Student: The target is peptidyl-tRNA hydrolase from Bacteroidota, an enzyme that frees tRNA from unfinished peptides, and the binder is a 94-residue minibinder.

Target sequence: MANNEPKQVLVWRADLRNSNGQKVRTGKIAAQLAHASLGAILNYNLCDYTKLPTPVRQWLEGRFTKICVSVDSEHELLEIYNKAIQTGINVKLIKDAGLTEFNGVPTLTCLCLGPDYPSVIDPITSHLRLL

Starting binder: GVEINLDLKNAKLIALEITENEDGENPVIIYLIIKKDEDGEDITYKFTIMPSQSDPSGATLMADRLTEDGEDLVYGYYAKSIEDAEAEIDKFVN

Predicted complex (target, then binder):
């Protein structure tokens, strides 16, 4: 079973709308989630490979498994973020400057948890809807 | 008019900006705070407290580390009030 395979979980704010009331464009969502995934792994010193936690090293040597889920508010996003911080799970929170799509307001858009084992991440994210 | 309620012990407030809406409600507050790292070098943080879009009584706290290359988001917190956000700033820097 692949139940021990490390993964990243990406959390998007599905409530985000542009000034016309439309959902954020797919290309922007993809770019933001890519930033989160990259930012999360770059929290580690990749030049010191032998000191990486085992699930991180396994993820880098494998197929880069990612699960994308969503929340419906800034509050829910920050609840996930703060829980990760409090429990010591690697996390990267992404802020968009907001200059073109969010009426000039800095906007928290997404985050990435891990990579880590499902047993570590799932308590935080398993209730969330797939993106 | 917002009173500063920071209790900084190991850091120094170097700038403050407050922007209020027309009714004097829902301010955006920016604190620039400097502290020393373990090597004695300066770290500059920008803390932004903004009104919550999802809860009229709540606020969002964001912390950016400022460098010569720009700003890096290093912390976020959903606060119940401005006072809660200020207490969280104290915890972060002290």
């Amino acid at each position: 079973m692949a139940n021990n395979e490390p993964k990243q979980v990406l959390v998007w704010r599905a409530d985000l709308r542009n000034s016309n009331g439309q959902k954020v464009r797919t290309g922007k969502i993809a770019a933001q989630l890519a930033h989160a995934s990259l930012g999360a792994i770059l929290n580690y010193n990749l030049c010191d490979y032998t000191k990486l936690p085992t699930p991180v090293r396994q993820w880098l040597e494998g197929r880069f498994t990612k699960i994308c889920v969503s929340v419906d508010s800034e509050h829910e996003l920050l609840e996930i973020y703060n829980k990760a911080i409090q429990t010591g799970i690697n996390v990267k929170l992404i802020k968009d400057a907001g200059l073109t799509e969010f009426n000039g307001v800095p906007t928290l858009t997404c985050l990435c948890l891990g990579p880590d084992y499902p047993s570590v991440i799932d308590p935080i994210t398993s209730h969330l809807r797939l993106l | 008019g917002v009173e500063i309620n920071l209790d900084l012990k190991n850091a120094k407030l170097i700038a403050l900006e407050i922007t209020e809406n027309e009714d004097g409600e829902n301010p955006v507050i920016i604190y620039l705070i400097i502290k020393k790292d373990e090597d004695g070098e300066d770290i500059t943080y920008k803390f932004t407290i903004m009104p919550s879009q999802s809860d009229p009584s709540g606020a969002t706290l964001m912390a950016d580390r400022l460098t010569e290359d720009g700003e890096d988001l290093v912390y976020g917190y959903y606060a119940k009030s401005i006072e809660d956000a200020e207490a969280e700033i104290d915890k972060f820097v002290n």

What is the site like?

Tutor: It spans a target helix bearing Glu74, His75, Leu78, Tyr81 and Asn82, neighboring strands bearing Arg13, Lys92, Leu93, Lys95 and Leu108, and a loop with Val105 and Pro106. All structures and changes in binding here are computed, not measured. Each variant is built on and compared with the template, the best design so far.

Student: After M50L+D64Q, does predicted binding go down?

Tutor: Yes, it goes far down. In the template, binder Met50 grazes target Val105 and Pro106, and binder Asp64 forms a salt bridge with target Lys95. The variant cannot be placed reliably on the target. Losing the acid's charge is a plausible cause, but this pair doesn't separate the replacements.

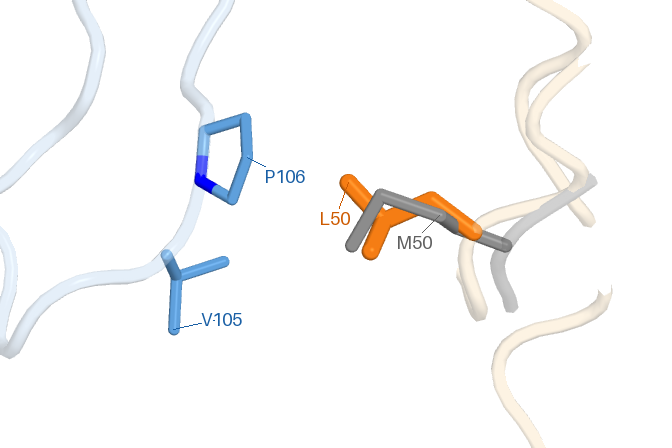
M50L is shown near target Val105 and Pro106, with the old side chain gray, the new one orange and target residues blue. The close-ups each come from a single predicted structure, whose polar contacts are dashed; only those that persist from model to model count as bonds in the text.

Student: Before I put E71K on the order sheet, does it hurt binding?

Tutor: Yes, predicted binding suffers badly. Binder Glu71 only brushes target Lys95, yet with lysine there, no dependable complex emerges. A positive charge beside Lys95 may be repelled.

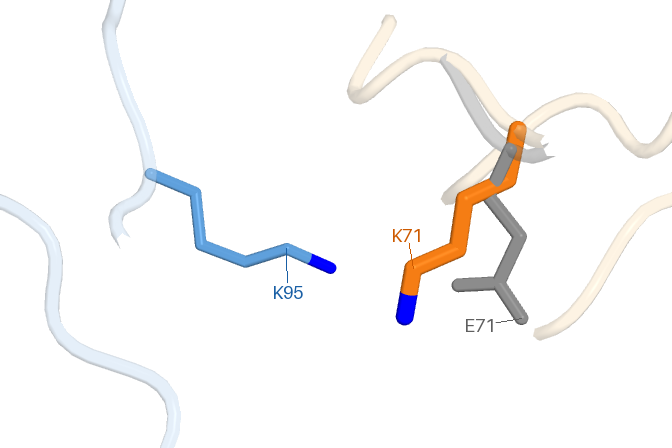
E71K is laid onto the template's pose beside target Lys95.

Student: I'm worried Q53T might wreck binding. Should I be?

Tutor: No, it seems to leave predicted binding alone. Gln53, in a binder loop, lightly touches target Arg13 and Glu74, while threonine makes no lasting contact. There is apparently little to lose in this template, which keeps glutamine.

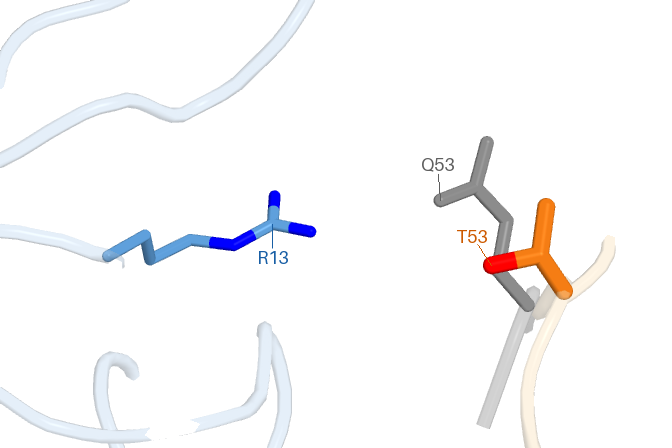
Q53T is shown with target Arg13.

Student: True or false: the V74L variant binds less tightly than the template.

Tutor: True, it is predicted to bind far less tightly. Val74, on the binder's fifth strand, just reaches target Tyr81, and leucine leaves the binding arrangement uncertain. That faint contact doesn't explain the loss, though valine's greater preference for strands may matter.

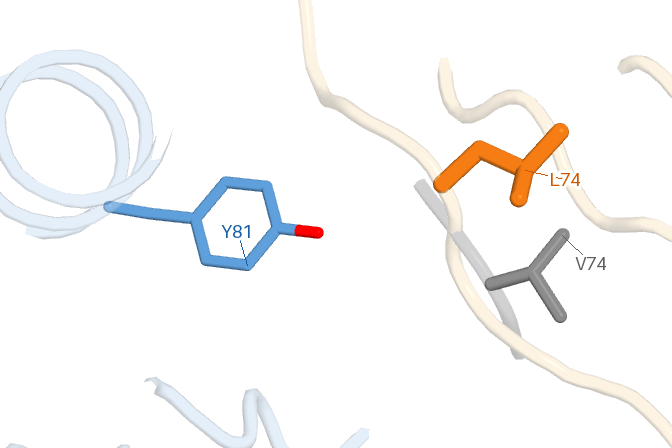
V74L is shown with target Tyr81.

Student: After E71D, does binding go down?

Tutor: No, it stays about level in the prediction. The binder's shorter aspartate gives up the faint touch on target Lys95 but remains negative. Together with E71K, this suggests that charge matters more here than reach. The template is unchanged.

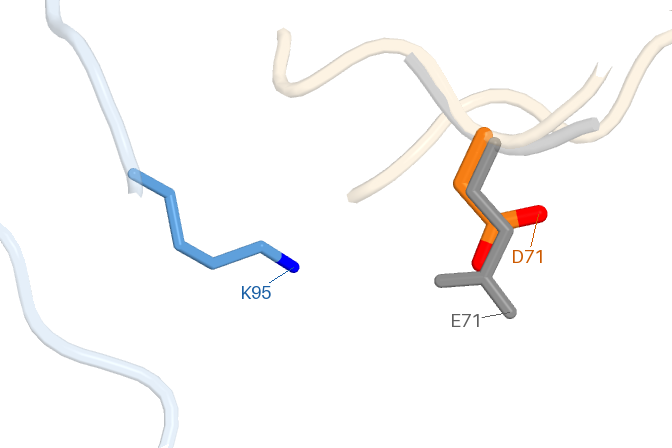
E71D is shown with target Lys95.

Student: Before I order G76N, tell me: does it hurt binding?

Tutor: Yes, computed binding suffers greatly. The backbone of binder Gly76, on the fifth strand, hydrogen-bonds to target Asn82, and the variant finds no convincing fit. Having no side chain, glycine probably lets the strand approach the target helix more closely than asparagine allows.

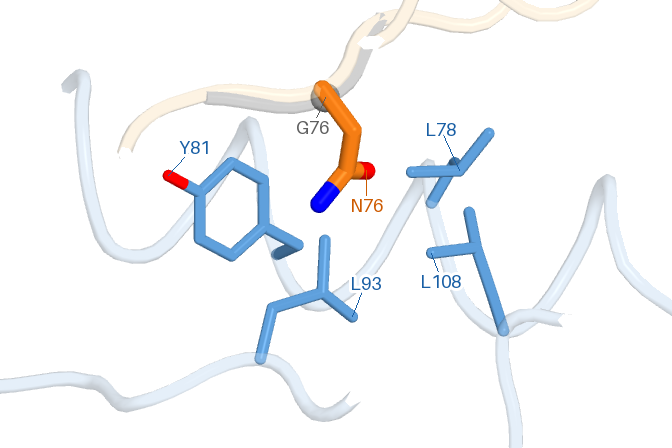
G76N is laid onto the template's pose among target Leu78, Tyr81, Leu93 and Leu108.

Student: Should I worry that D64S might wreck binding?

Tutor: Yes, binding is predicted to worsen sharply. Short, neutral serine cannot reproduce the salt bridge from the binder's fourth strand to target Lys95, and the binder's placement becomes unreliable. This time the loss traces to position 64 alone.

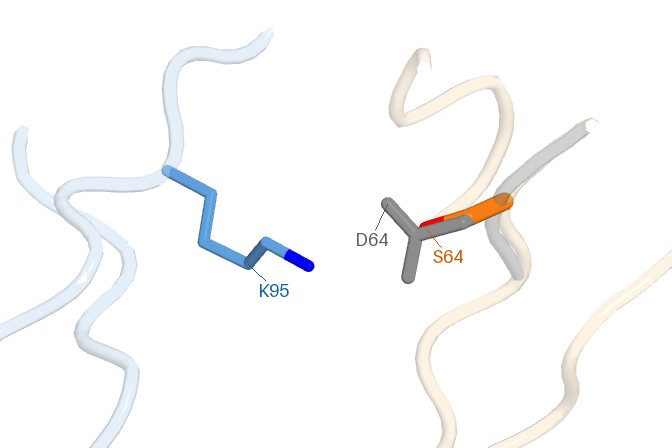
D64S is laid onto the template's pose beside target Lys95.

Student: True or false: E71A+Y75E binds less tightly than the template.

Tutor: True, its modelled binding is far weaker. The binder loses both the acid near target Lys95 and the Tyr75 ring that rests against target Tyr81, and no clear docking remains. Trading an aromatic contact for a charge looks costly, but either replacement could be responsible.

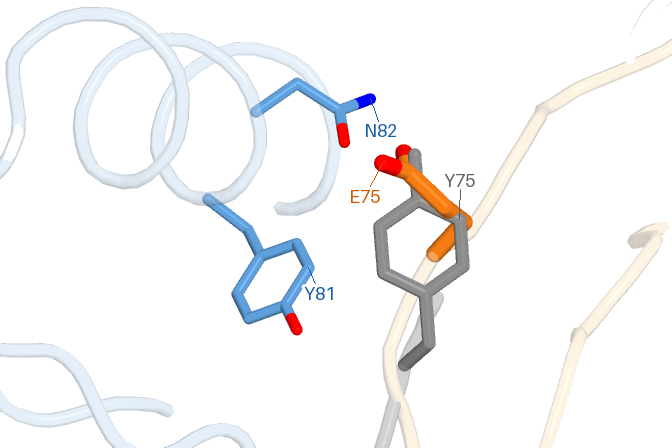
Y75E is shown with target Tyr81 and Asn82.

Student: With I34L+Q53T, does binding drop?

Tutor: No, it is expected to stay roughly level. Position 34, on the binder's second strand, makes no stable target contact with either side chain, and Thr53 again gives up glutamine's slight contacts. Binder Met50 settles against target Val105 without evident benefit, so the starting design remains the template.

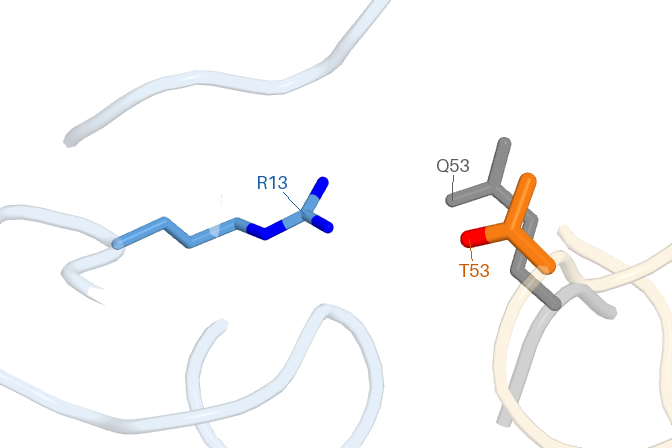
The Q53T replacement of this pair is shown with target Arg13.

Student: Before M50Q goes on the order sheet, does it hurt binding?

Tutor: No, it is actually predicted to help. On the binder's third strand, methionine only skims target Val105 and Pro106, whereas glutamine hydrogen-bonds to the Pro106 backbone. Its amide can donate to a carbonyl, which methionine cannot. Binder Ser54 also gains a hydrogen bond to the backbone of target His75, and both bonds may contribute. This variant becomes the template.

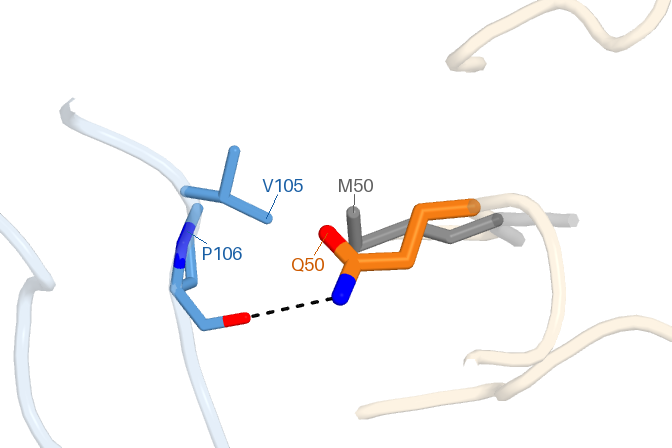
M50Q is shown with target Val105 and Pro106.

Student: I'm worried about what D72E does to binding. Should I be?

Tutor: No, computed binding hardly moves. Binder Asp72, on the fifth strand, forms a salt bridge with target Lys92, and glutamate preserves it. The flexible lysine presumably accommodates either length of acid. The template keeps Asp72.

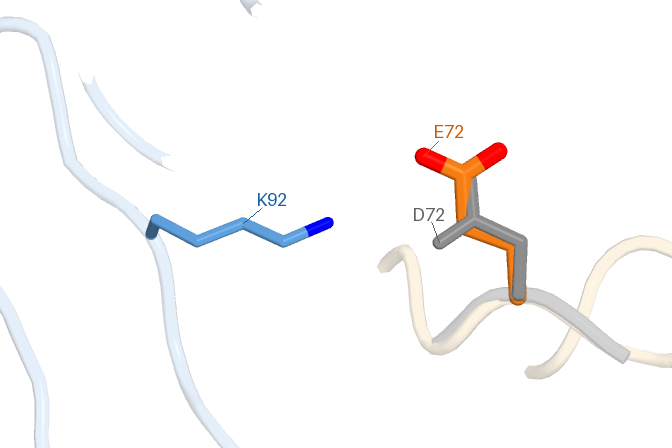
D72E is shown with target Lys92.

Student: True or false: D64S weakens binding now that the template carries Gln50.

Tutor: True, predicted binding is again far weaker. The salt bridge to target Lys95 is no longer possible, and no trustworthy complex forms. Binder Gln50 apparently cannot compensate for the missing acid.

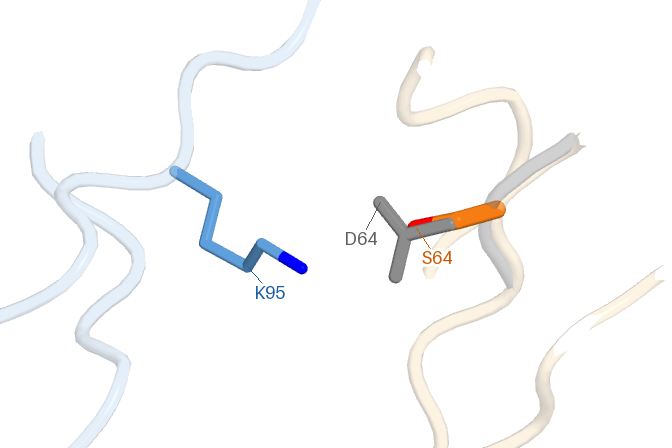
D64S is laid onto the Gln50 template's pose beside target Lys95.

Student: After S52P+Y77S, does binding go down?

Tutor: Yes, it falls steeply in the prediction. Binder Ser52, in a loop, has only marginal contact with target Glu74, as does binder Tyr77, on the fifth strand, with target Leu78 and Asn82. The variant has no well-defined placement. Proline may distort the loop, or losing the ring may unsettle the strand, but these light contacts don't settle the cause.

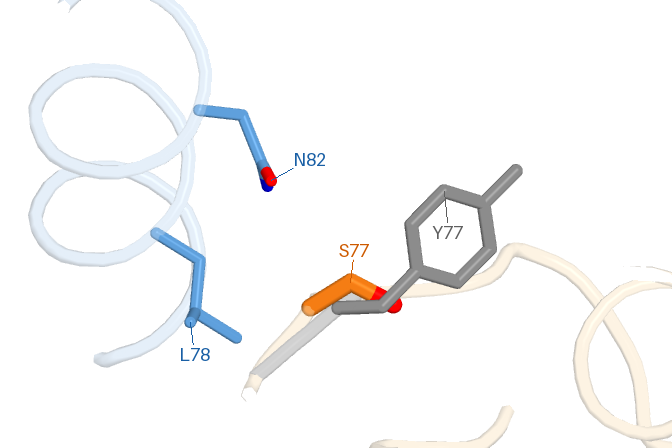
Y77S is laid onto the template's pose near target Leu78 and Asn82.

Student: Before I order Q53T on the current template, does it hurt binding?

Tutor: No, here it helps predicted binding. In this template, binder Gln53 hydrogen-bonds to target Arg13 and Thr107, lies against target Glu74 and makes a backbone hydrogen bond to it. Threonine keeps the Arg13 and backbone bonds, drops Thr107 and adds a hydrogen bond to Glu74. Binder Ser54 loses its bond to target His75 but nestles against target Ser73 and Glu74.

The same replacement is neutral alongside Met50, so Gln50 may position the binder loop where a short hydroxyl side chain is useful. Thr53 joins the template.

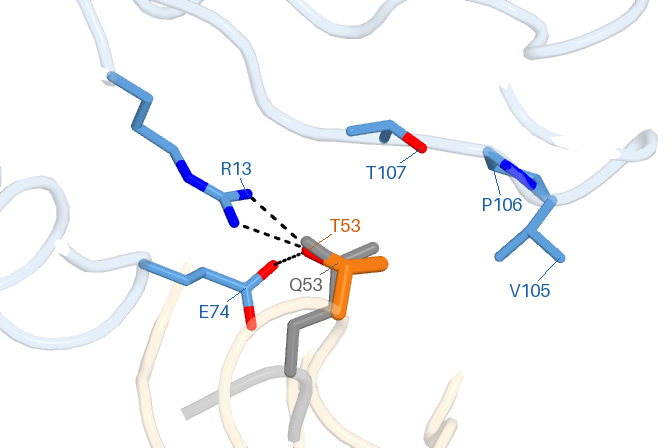
Q53T is shown with target Arg13, Glu74, Val105, Pro106 and Thr107.

Student: I'm worried Q50V might damage binding. Should I be?

Tutor: Yes, binding is predicted to worsen. Valine sits against target Val105, but its side chain cannot hydrogen-bond to the Pro106 backbone. Binder Thr53 loses target Arg13, binder Ser54 loses its contact with target Ser73 and its bond to the Glu74 backbone, and binder Lys46 comes near the like charge of target Lys95. New packing of binder Thr60 and Met62 against target Leu108 and Pro106, respectively, seems not to repay this. Gln50 stays.

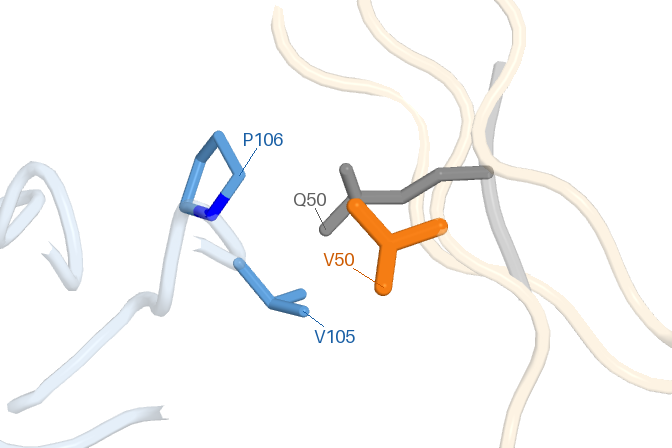
Q50V is shown with target Val105 and Pro106.

Student: True or false: S81T+D90E binds less tightly than the template.

Tutor: False; it is predicted to bind more tightly, and both replacements are kept. Binder position 81 is in a loop and position 90 in the helix, and neither has a persistent target contact before or after. The contacts don't explain the gain, and neither replacement can be credited alone.

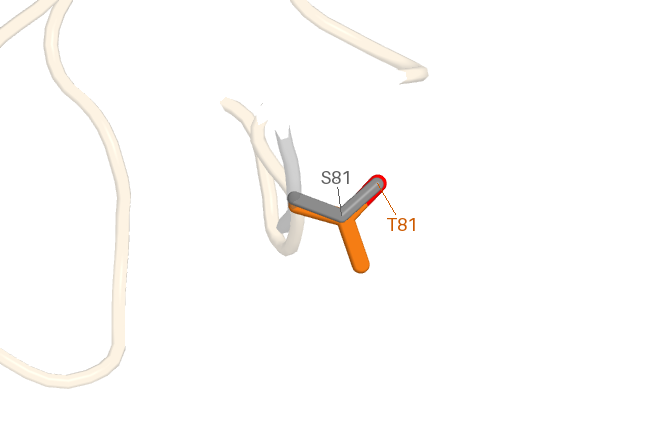
S81T is shown, with no target residue close enough to draw.

Student: Which design is best overall?

Tutor: The one carrying M50Q+Q53T+S81T+D90E. It is predicted to bind far better than the start, and its interface is modelled with confidence.

Final binder: GVEINLDLKNAKLIALEITENEDGENPVIIYLIIKKDEDGEDITYKFTIQPSTSDPSGATLMADRLTEDGEDLVYGYYAKTIEDAEAEIEKFVN

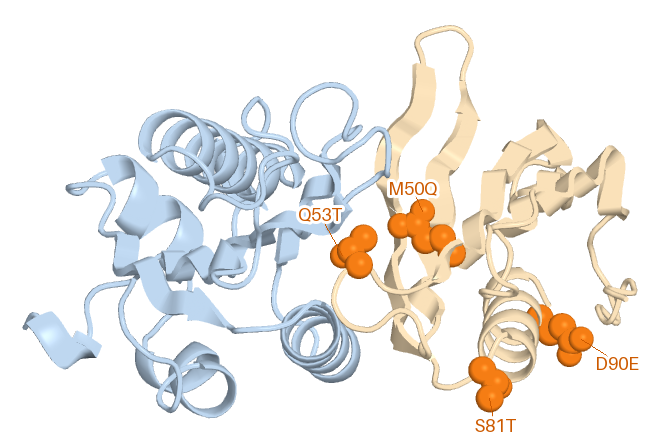
The final complex is shown with the target pale blue, the binder pale orange and the side chains that differ from the start as orange spheres.

Student: So what does this target want from a binder?

Tutor: The predictions favor acids facing the target's lysines: binder Asp64 for Lys95, and aspartate or glutamate at 72 for Lys92, with either acid tolerated at 71. They also favor a polar network, with binder Gln50 bonding to the target's Pro106 backbone and the small hydroxyl residues Ser52, Thr53, Ser54 and Thr60 gathered around target Glu74. Thr53 also reaches target Arg13, and its benefit appears only with Gln50 present.

The favored design keeps hydrophobic and aromatic packing too, although these positions are not varied alone: binder Met62 against target Lys95 and Leu108, Leu73 against target Leu93, Tyr75 against target Tyr81, and Tyr78 against target His75 and Leu78. Binder Val74 and Gly76 add backbone hydrogen bonds to target Tyr81 and Asn82.

In the binder, the predictions argue against a neutral residue at 64, lysine at 71, leucine at 74, asparagine at 76 and valine in place of Gln50, as well as the pairs E71A+Y75E and S52P+Y77S.